Scientist: The target is an FHA domain-containing protein from Streptomyces: MPRGAELRLGRSSSWAPEASALLAGEETVSGRHATVRHTEDGAAWVTEVAQGATNGTRVNDRVLVPDRAVRLRNGDRVELGPRVGFVVRGIEDEPAVPAD

The starting design is a 93-residue minibinder: SNPPMLLVFVPRGGGLSREERERKMEMFLTIQLRMELESLQRRGASLEELERAIRRYERIAAEVAAEAGRSVTEWGRREFRRIRERVRREAAQ

Backbone model:
Amino acid sequence: MPRGAELRLGRSSSWAPEASALLAGEETVSGRHATVRHTEDGAAWVTEVAQGATNGTRVNDRVLVPDRAVRLRNGDRVELGPRVGFVVRGIEDEPAVPAD
Amino acid sequence: SNPPMLLVFVPRGGGLSREERERKMEMFLTIQLRMELESLQRRGASLEELERAIRRYERIAAEVAAEAGRSVTEWGRREFRRIRERVRREAAQ
């Protein structure tokens, strides 16, 4: 994710056009669940939608409060309900490797 | 500069086959690659810079697959190829 980007996570194609196909069939994920932001200063944040998600959102097993941004670090585990999650990683490699 | 943030889908059991979970992991990487390419293009990045970003995400996909004892899926290989071909085609105009 580039700096200045925001990614909505949910099953609703109108609200989360990028991720809705990815989350199709994930019945424990809300239509509007959470947003991940990568800010211009290089920080990363996750925020559960203000109305709340039915099964909640966790970062490293800590349950999030709706509409309260939580800072993410490399290695953090984010869970959207009980079954869907992702891990935050940094990309440290400069692409200085010669072509194949 | 700070490295780009990466979100790696971690499948849990229930409701999806292993193949579907593997494809979803690769889908998530390609979503983020497209966001990266759009950002680079808005900043006037060269074709070489765009292709470097594609190779970086291909390497990440291969590393994640290898950690799970597998190769990148046929879907993932085709999707990365499709993205590269589109980028090259647009640069040729």
């Amino acid at each position: 994710m580039p700096r200045g980007a925001e990614l909505r996570l949910g099953r609703s194609s109108s609200w989360a056009p990028e991720a809705s196909a990815l989350l199709a069939g994930e019945e424990t994920v809300s239509g509007r669940h959470a947003t991940v932001r990568h800010t211009e200063d290089g920080a990363a944040w996750v925020t559960e939608v203000a109305q709340g998600a039915t099964n909640g959102t966790r970062v490293n097993d800590r349950v999030l409060v709706p509409d309260r941004a939580v800072r993410l670090r490399n290695g953090d585990r984010v869970e959207l309900g009980p079954r869907v999650g992702f891990v935050v990683r940094g990309i440290e490699d400069e692409p200085a490797v010669p072509a194949d | 500069s700070n490295p780009p943030m990466l979100l790696v889908f971690v499948p849990r059991g229930g409701g999806l086959s292993r193949e579907e979970r593997e494809r979803k992991m690769e889908m998530f990487l390609t979503i983020q690659l497209r966001m990266e390419l759009e950002s680079l293009q808005r900043r006037g990045a060269s074709l070489e810079e765009l292709e470097r970003a594609i190779r970086r995400y291909e390497r990440i996909a291969a590393e994640v697959a290898a950690e799970a004892g597998r190769s990148v899926t046929e879907w993932g290989r085709r999707e990365f190829r499709r993205i590269r071909e589109r980028v090259r085609r647009e640069a040729a105009q």

Where do they meet?

Colleague: A binder strand pairs with the target strand running from Gly85 to Arg89. The binder's first helix covers a nonpolar patch that includes target Leu7, Leu9, Leu22 and Phe86. These structures and all the binding effects are model predictions, so experiments might show something different.

Scientist: Binder Met5 lies against target Met1, His38 and Ala44. What's the likely effect of Met5 to Phe?

Colleague: No real change is predicted, so Met stays. Phe keeps those contacts and the backbone hydrogen bond to target Met1, and also reaches Val36 and Val88. The pocket seems to accept a nonpolar ring without rewarding it.

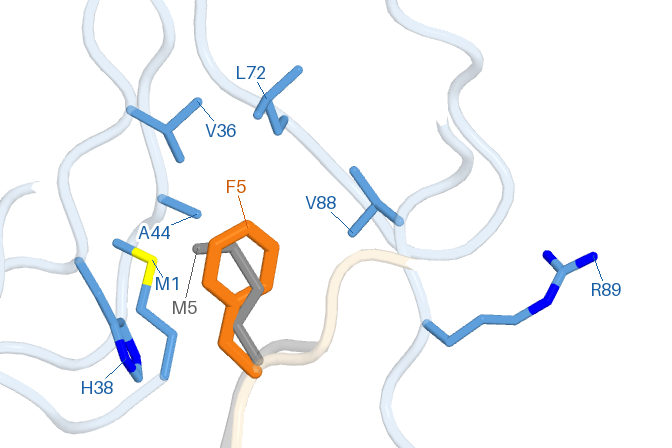
Binder Met5 to Phe, with the old side chain gray, the new one orange, and target residues including Met1, Val36 and His38 blue. Only one of the repeated predictions is pictured each time, with dashes for its possible hydrogen bonds; some don't hold up in repeat predictions, and the text doesn't count them.

Scientist: On the binder strand, Phe9 touches target Val84. Could Phe9 to Tyr boost binding?

Colleague: No, binding is expected to stay level. Tyr trades that contact for a hydrogen bond to target Glu26, perhaps an even exchange.

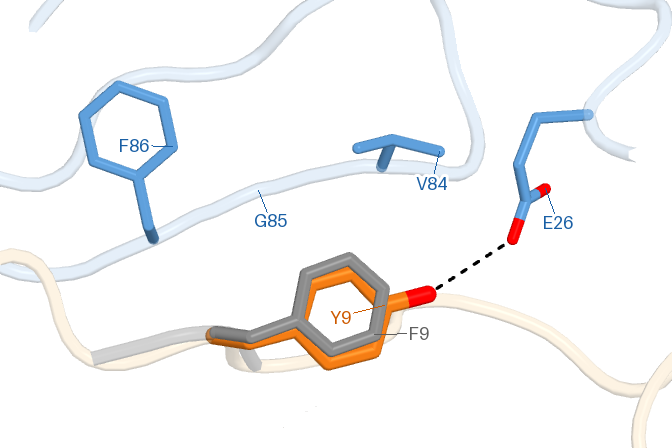
Binder Phe9 to Tyr, with target Glu26, Val84 and Phe86.

Scientist: Binder Gly13, in a loop, only grazes target Arg83. Is the Gly13 to Tyr candidate worse at binding than the running best?

Colleague: No, they're predicted to be comparable. Tyr rests against target Arg83 and hydrogen-bonds to Glu26, but binder Glu67 loses its salt bridge to target Arg89, which may offset that.

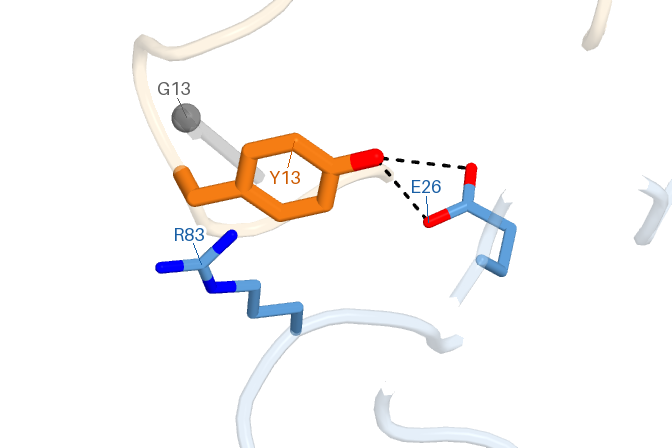
Binder Gly13 to Tyr, with target Glu26 and Arg83.

Scientist: Back to binder Phe9, beside target Val84. Phe9 to Asp: good idea or bad idea for binding?

Colleague: Bad idea; predicted binding drops. Asp forms a salt bridge with target Arg77 but leaves Val84. Since Tyr is tolerated, this position may prefer a ring to a small charged group.

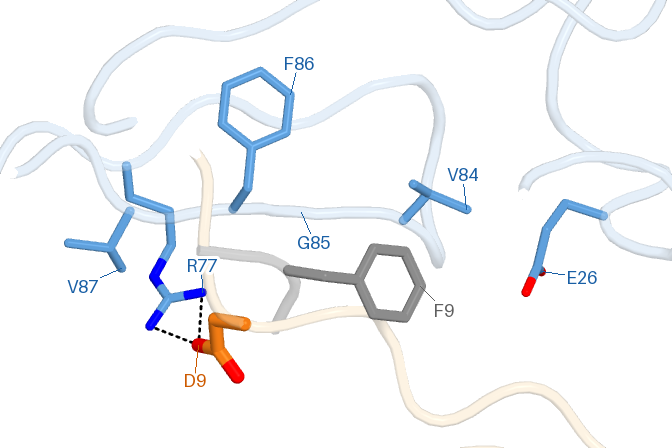
Binder Phe9 to Asp, with target Glu26, Arg77 and Val84.

Scientist: Just past the strand, binder Val10 touches target Phe86 and Val87, and its backbone bonds to Gly85. Tighter or looser binding after Val10 to Arg?

Colleague: Tighter, by prediction, and this becomes the running best. Arg keeps the Gly85 bond and the Val87 contact, though not Phe86, while binder Asn2 gains a hydrogen bond to target Glu92. The local contacts don't explain the gain.

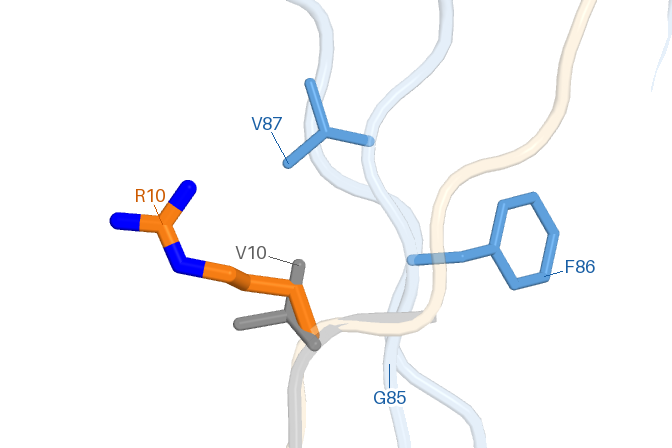
Binder Val10 to Arg, with target Gly85, Phe86 and Val87.

Scientist: Binder Leu6 pairs its strand backbone with target Arg89. What's the likely effect of Leu6 to Tyr?

Colleague: A predicted gain in binding, so Tyr6 joins Arg10 in the running best. The backbone bond holds, Tyr lies against target Arg89 and Gly90, and binder Leu7 now reaches target Val88. A flat ring suits an arginine neighbor and may steady the paired strands.

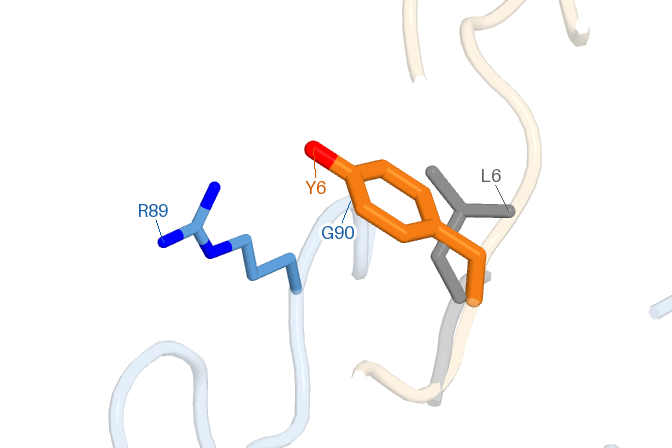
Binder Leu6 to Tyr, with target Arg89 and Gly90.

Scientist: Next door, binder Leu7 nestles among target Val36, Phe86 and Val88. Is the Leu7 to Lys candidate worse at binding than the running best?

Colleague: Yes, it's predicted to be far worse. Lys loses those contacts and merely brushes target Arg89, and the backbone bond between binder Met5 and target Met1 goes too. Burying a charge among nonpolar side chains is costly, which probably shifts the binder.

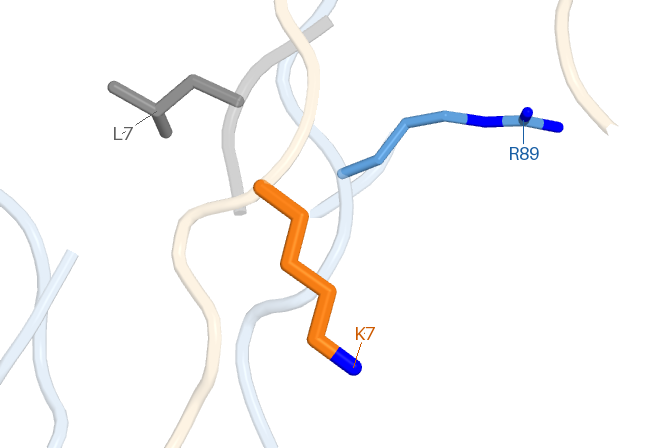
Binder Leu7 to Lys near target Arg89, with the old binder overlaid on the new pose.

Scientist: Glu36, on the binder's first helix, touches target Pro2. Is Glu36 to Gln a good or bad idea?

Colleague: Bad; modelled binding falls. Gln only skims target Met1 and Pro2, while binder Met35 loses target Pro2 and binder Asn2 loses target Glu92. Looser packing on the target's N-terminus may contribute, though no salt bridge explains the preference for Glu.

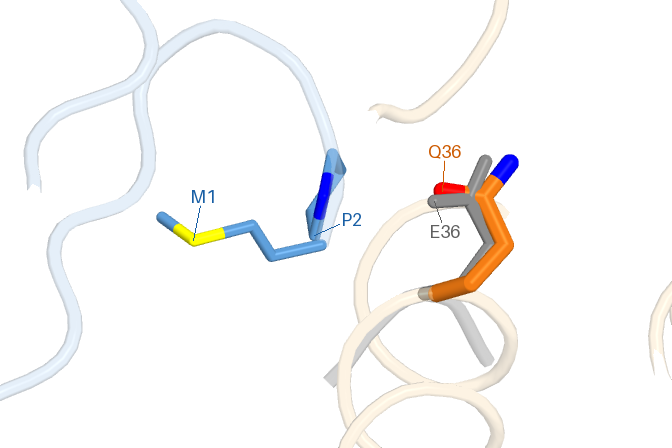
Binder Glu36 to Gln, with target Met1 and Pro2.

Scientist: Binder Arg10 now bonds through its backbone to target Arg77 and Gly85, touches Val87, and sits near the like-charged Arg89. Tighter or looser after Arg10 to Met?

Colleague: Neither, really, in the predictions, so Arg stays. Met keeps the bonds and the Val87 contact without the charge. The advantage over Val may therefore come from a longer, flexible side chain.

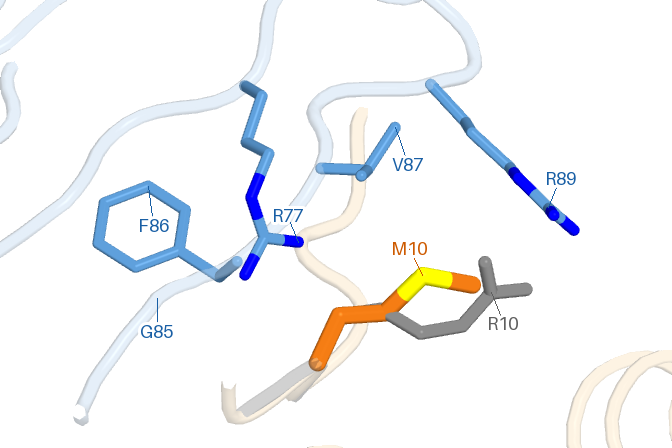
Binder Arg10 to Met, with target Arg77, Gly85, Val87 and Arg89.

Scientist: The binder's own Glu26, on the first helix, has no lasting contact with the target. What's the likely effect of Glu26 to Asp?

Colleague: No real change is expected. Asp doesn't engage the target either, so shortening this side chain presumably matters little.

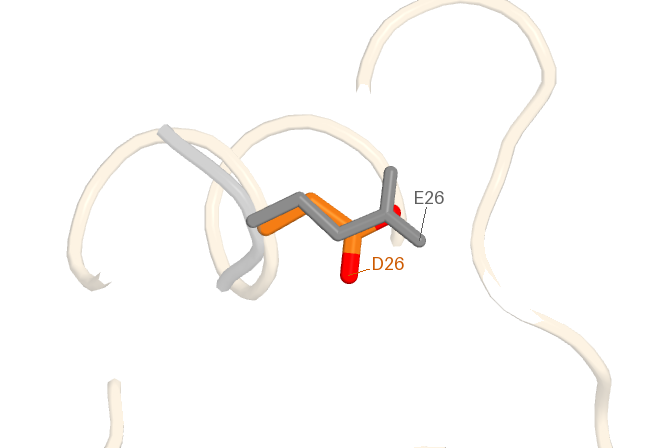
Binder Glu26 to Asp, with no target residue near enough to draw.

Scientist: On the same helix, binder Ile31 leans on target Glu18. Could Ile31 to Arg strengthen binding?

Colleague: No, modelled binding stays level. Arg makes only glancing contact with target Pro17, Glu18 and Ala21. No salt bridge forms, which may be why the opposite charge adds nothing.

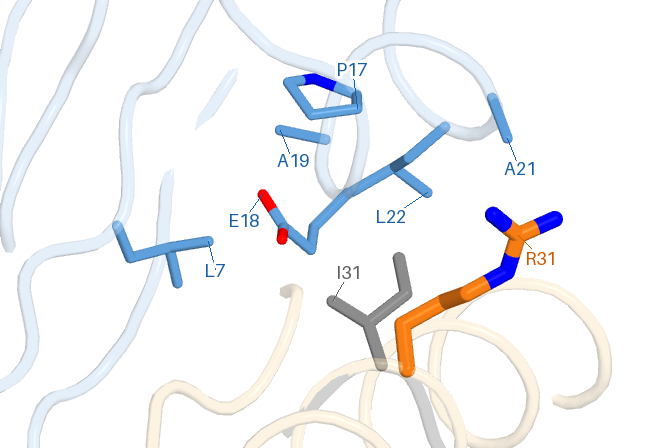
Binder Ile31 to Arg, with target Pro17, Glu18 and Ala21.

Scientist: Binder Arg12, in a loop, forms salt bridges with target Asp61 and Glu79, lies near Arg58 and Arg77, and shares a backbone bond with Arg83. Does the Arg12 to Asn candidate bind worse than the running best?

Colleague: No, their computed binding is comparable. Asn keeps the backbone bond and hydrogen-bonds to target Arg77, Glu79 and the Pro82 backbone. Those bonds and reduced repulsion may make up for the salt bridges.

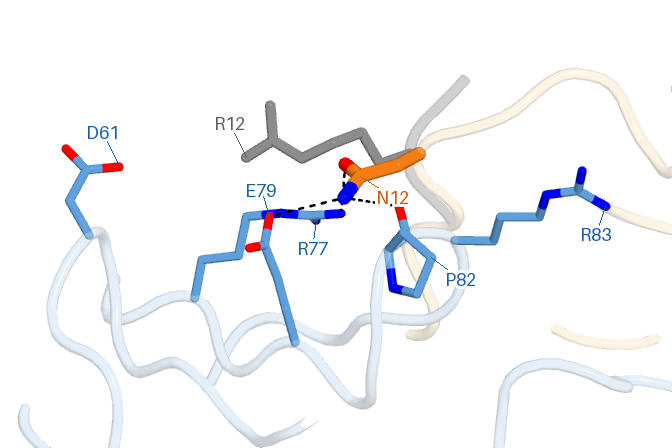
Binder Arg12 to Asn, with target Asp61, Arg77, Glu79, Pro82 and Arg83.

Scientist: In the running best, binder Met5 touches target Met1, His38, Val88 and Ile91. Met5 to Tyr: good idea or bad?

Colleague: Bad idea; binding is expected to drop. Tyr picks up target Val36 and Ala44 but loses Val88. Phe is tolerated in the starting design, so the hydroxyl may be the problem in this largely nonpolar pocket, though the backgrounds differ.

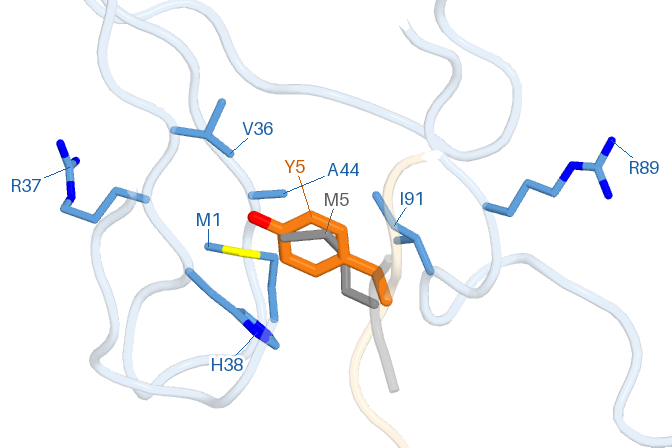
Binder Met5 to Tyr, with target Met1, Val36, His38, Ala44 and Ile91.

Scientist: Take binder Arg12 again, bridging to target Asp61 and Glu79. Tighter or looser after Arg12 to Trp?

Colleague: Neither, as modelled. Trp keeps the backbone bond to target Arg83 and spreads over Arg77 through Glu79 and Val84 through Val87, while binder Arg10 loses target Arg77 and Val87. The new packing seems only to replace what is lost.

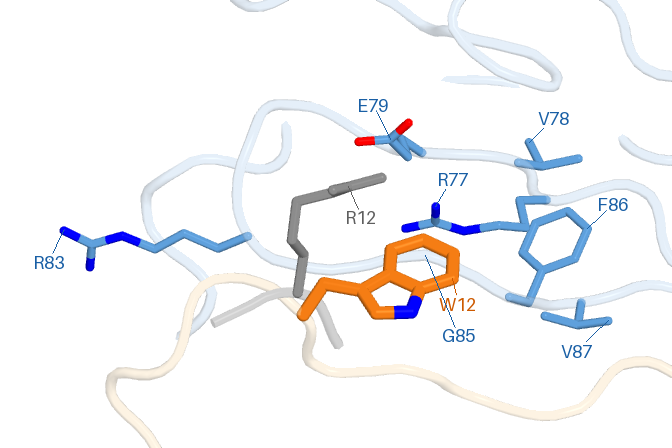
Binder Arg12 to Trp, with target Arg77, Glu79, Arg83 and Val87.

Scientist: Binder Arg43, on the first helix, forms a salt bridge with target Glu40. What's the likely effect of Arg43 to Gln?

Colleague: Predicted binding holds steady. Gln has no stable target contact, suggesting the bridge is worth little, as is common where water competes for the charges.

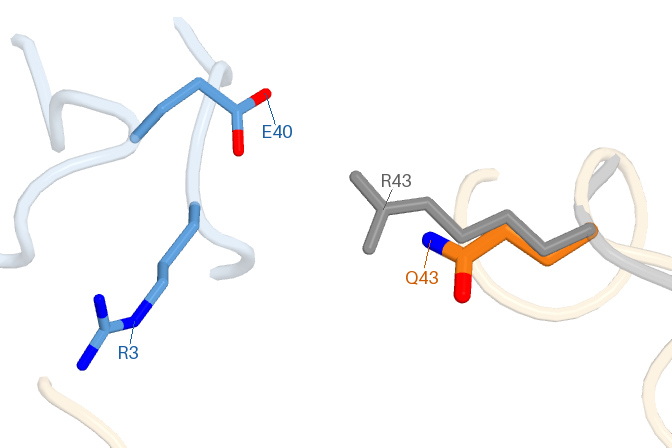
Binder Arg43 to Gln, with target Arg3 and Glu40.

Scientist: Binder Met5 still sits among target Met1, His38, Val88 and Ile91. Could Met5 to His boost binding?

Colleague: No, it's predicted to reduce binding. His hydrogen-bonds to target Asn74 and the Gly42 backbone and keeps the backbone bond to Met1, but of the old packing only Val88 remains. As with Tyr, a more polar side chain seems a poor fit.

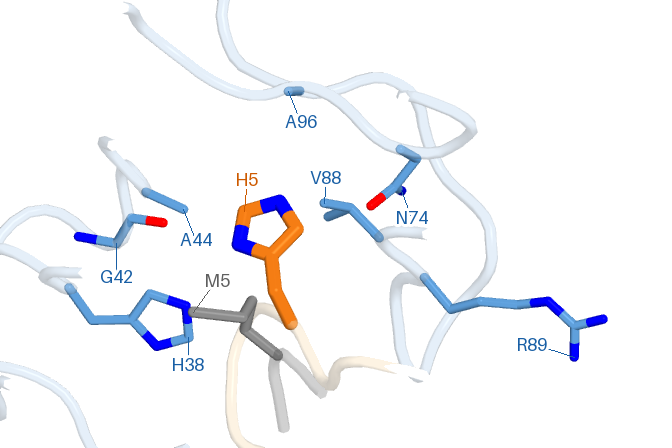
Binder Met5 to His, with target His38, Gly42, Asn74 and Val88.

Scientist: From the first helix, binder Phe28 covers target Leu7, Leu9, Leu22 and Phe86. Is the Phe28 to Met candidate worse than the running best?

Colleague: No, predicted binding is similar, and Phe stays. Met holds only target Leu22 and Phe86, but binder Phe9 now touches both as well, possibly compensating.

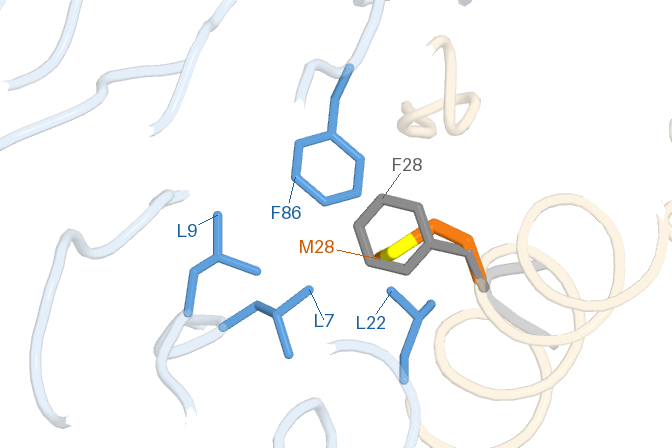
Binder Phe28 to Met, with target Leu7, Leu9, Leu22 and Phe86.

Scientist: Which candidate is best overall?

Colleague: The one carrying the mutations Val10 to Arg and Leu6 to Tyr, which is predicted to bind far better than the start. Its sequence is: SNPPMYLVFRPRGGGLSREERERKMEMFLTIQLRMELESLQRRGASLEELERAIRRYERIAAEVAAEAGRSVTEWGRREFRRIRERVRREAAQ

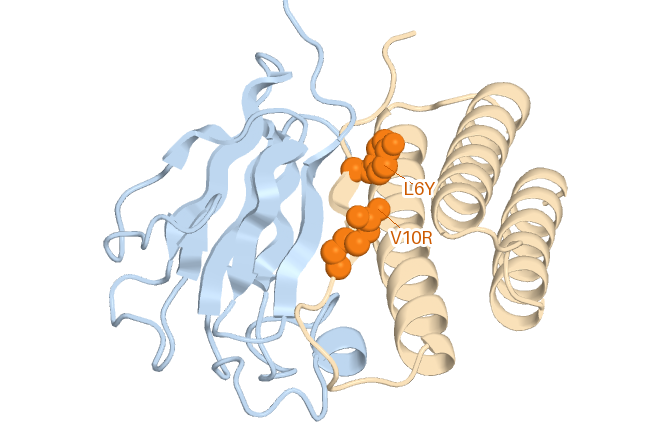
The final complex, with the target pale blue, the binder pale orange, and binder Tyr6 and Arg10 as orange spheres.

Scientist: So what does this target want from a binder?

Colleague: The predictions favor backbone pairing with target Gly85, Val87 and Arg89, supported by nonpolar side chains at binder positions 5 and 7. They favor Tyr at binder position 6, against target Arg89, and a long side chain such as Arg or Met at 10. On the binder helix, Phe or Met at 28 suits the nonpolar patch, and Glu is preferred to Gln at 36.

Binder position 12 accepts quite different side chains, each keeping the backbone bond, and the mutations at 13, 26, 31 and 43 make little predicted difference. The binder residues to avoid are polar rings at 5, Asp in place of an aromatic at 9 and, above all, Lys at 7.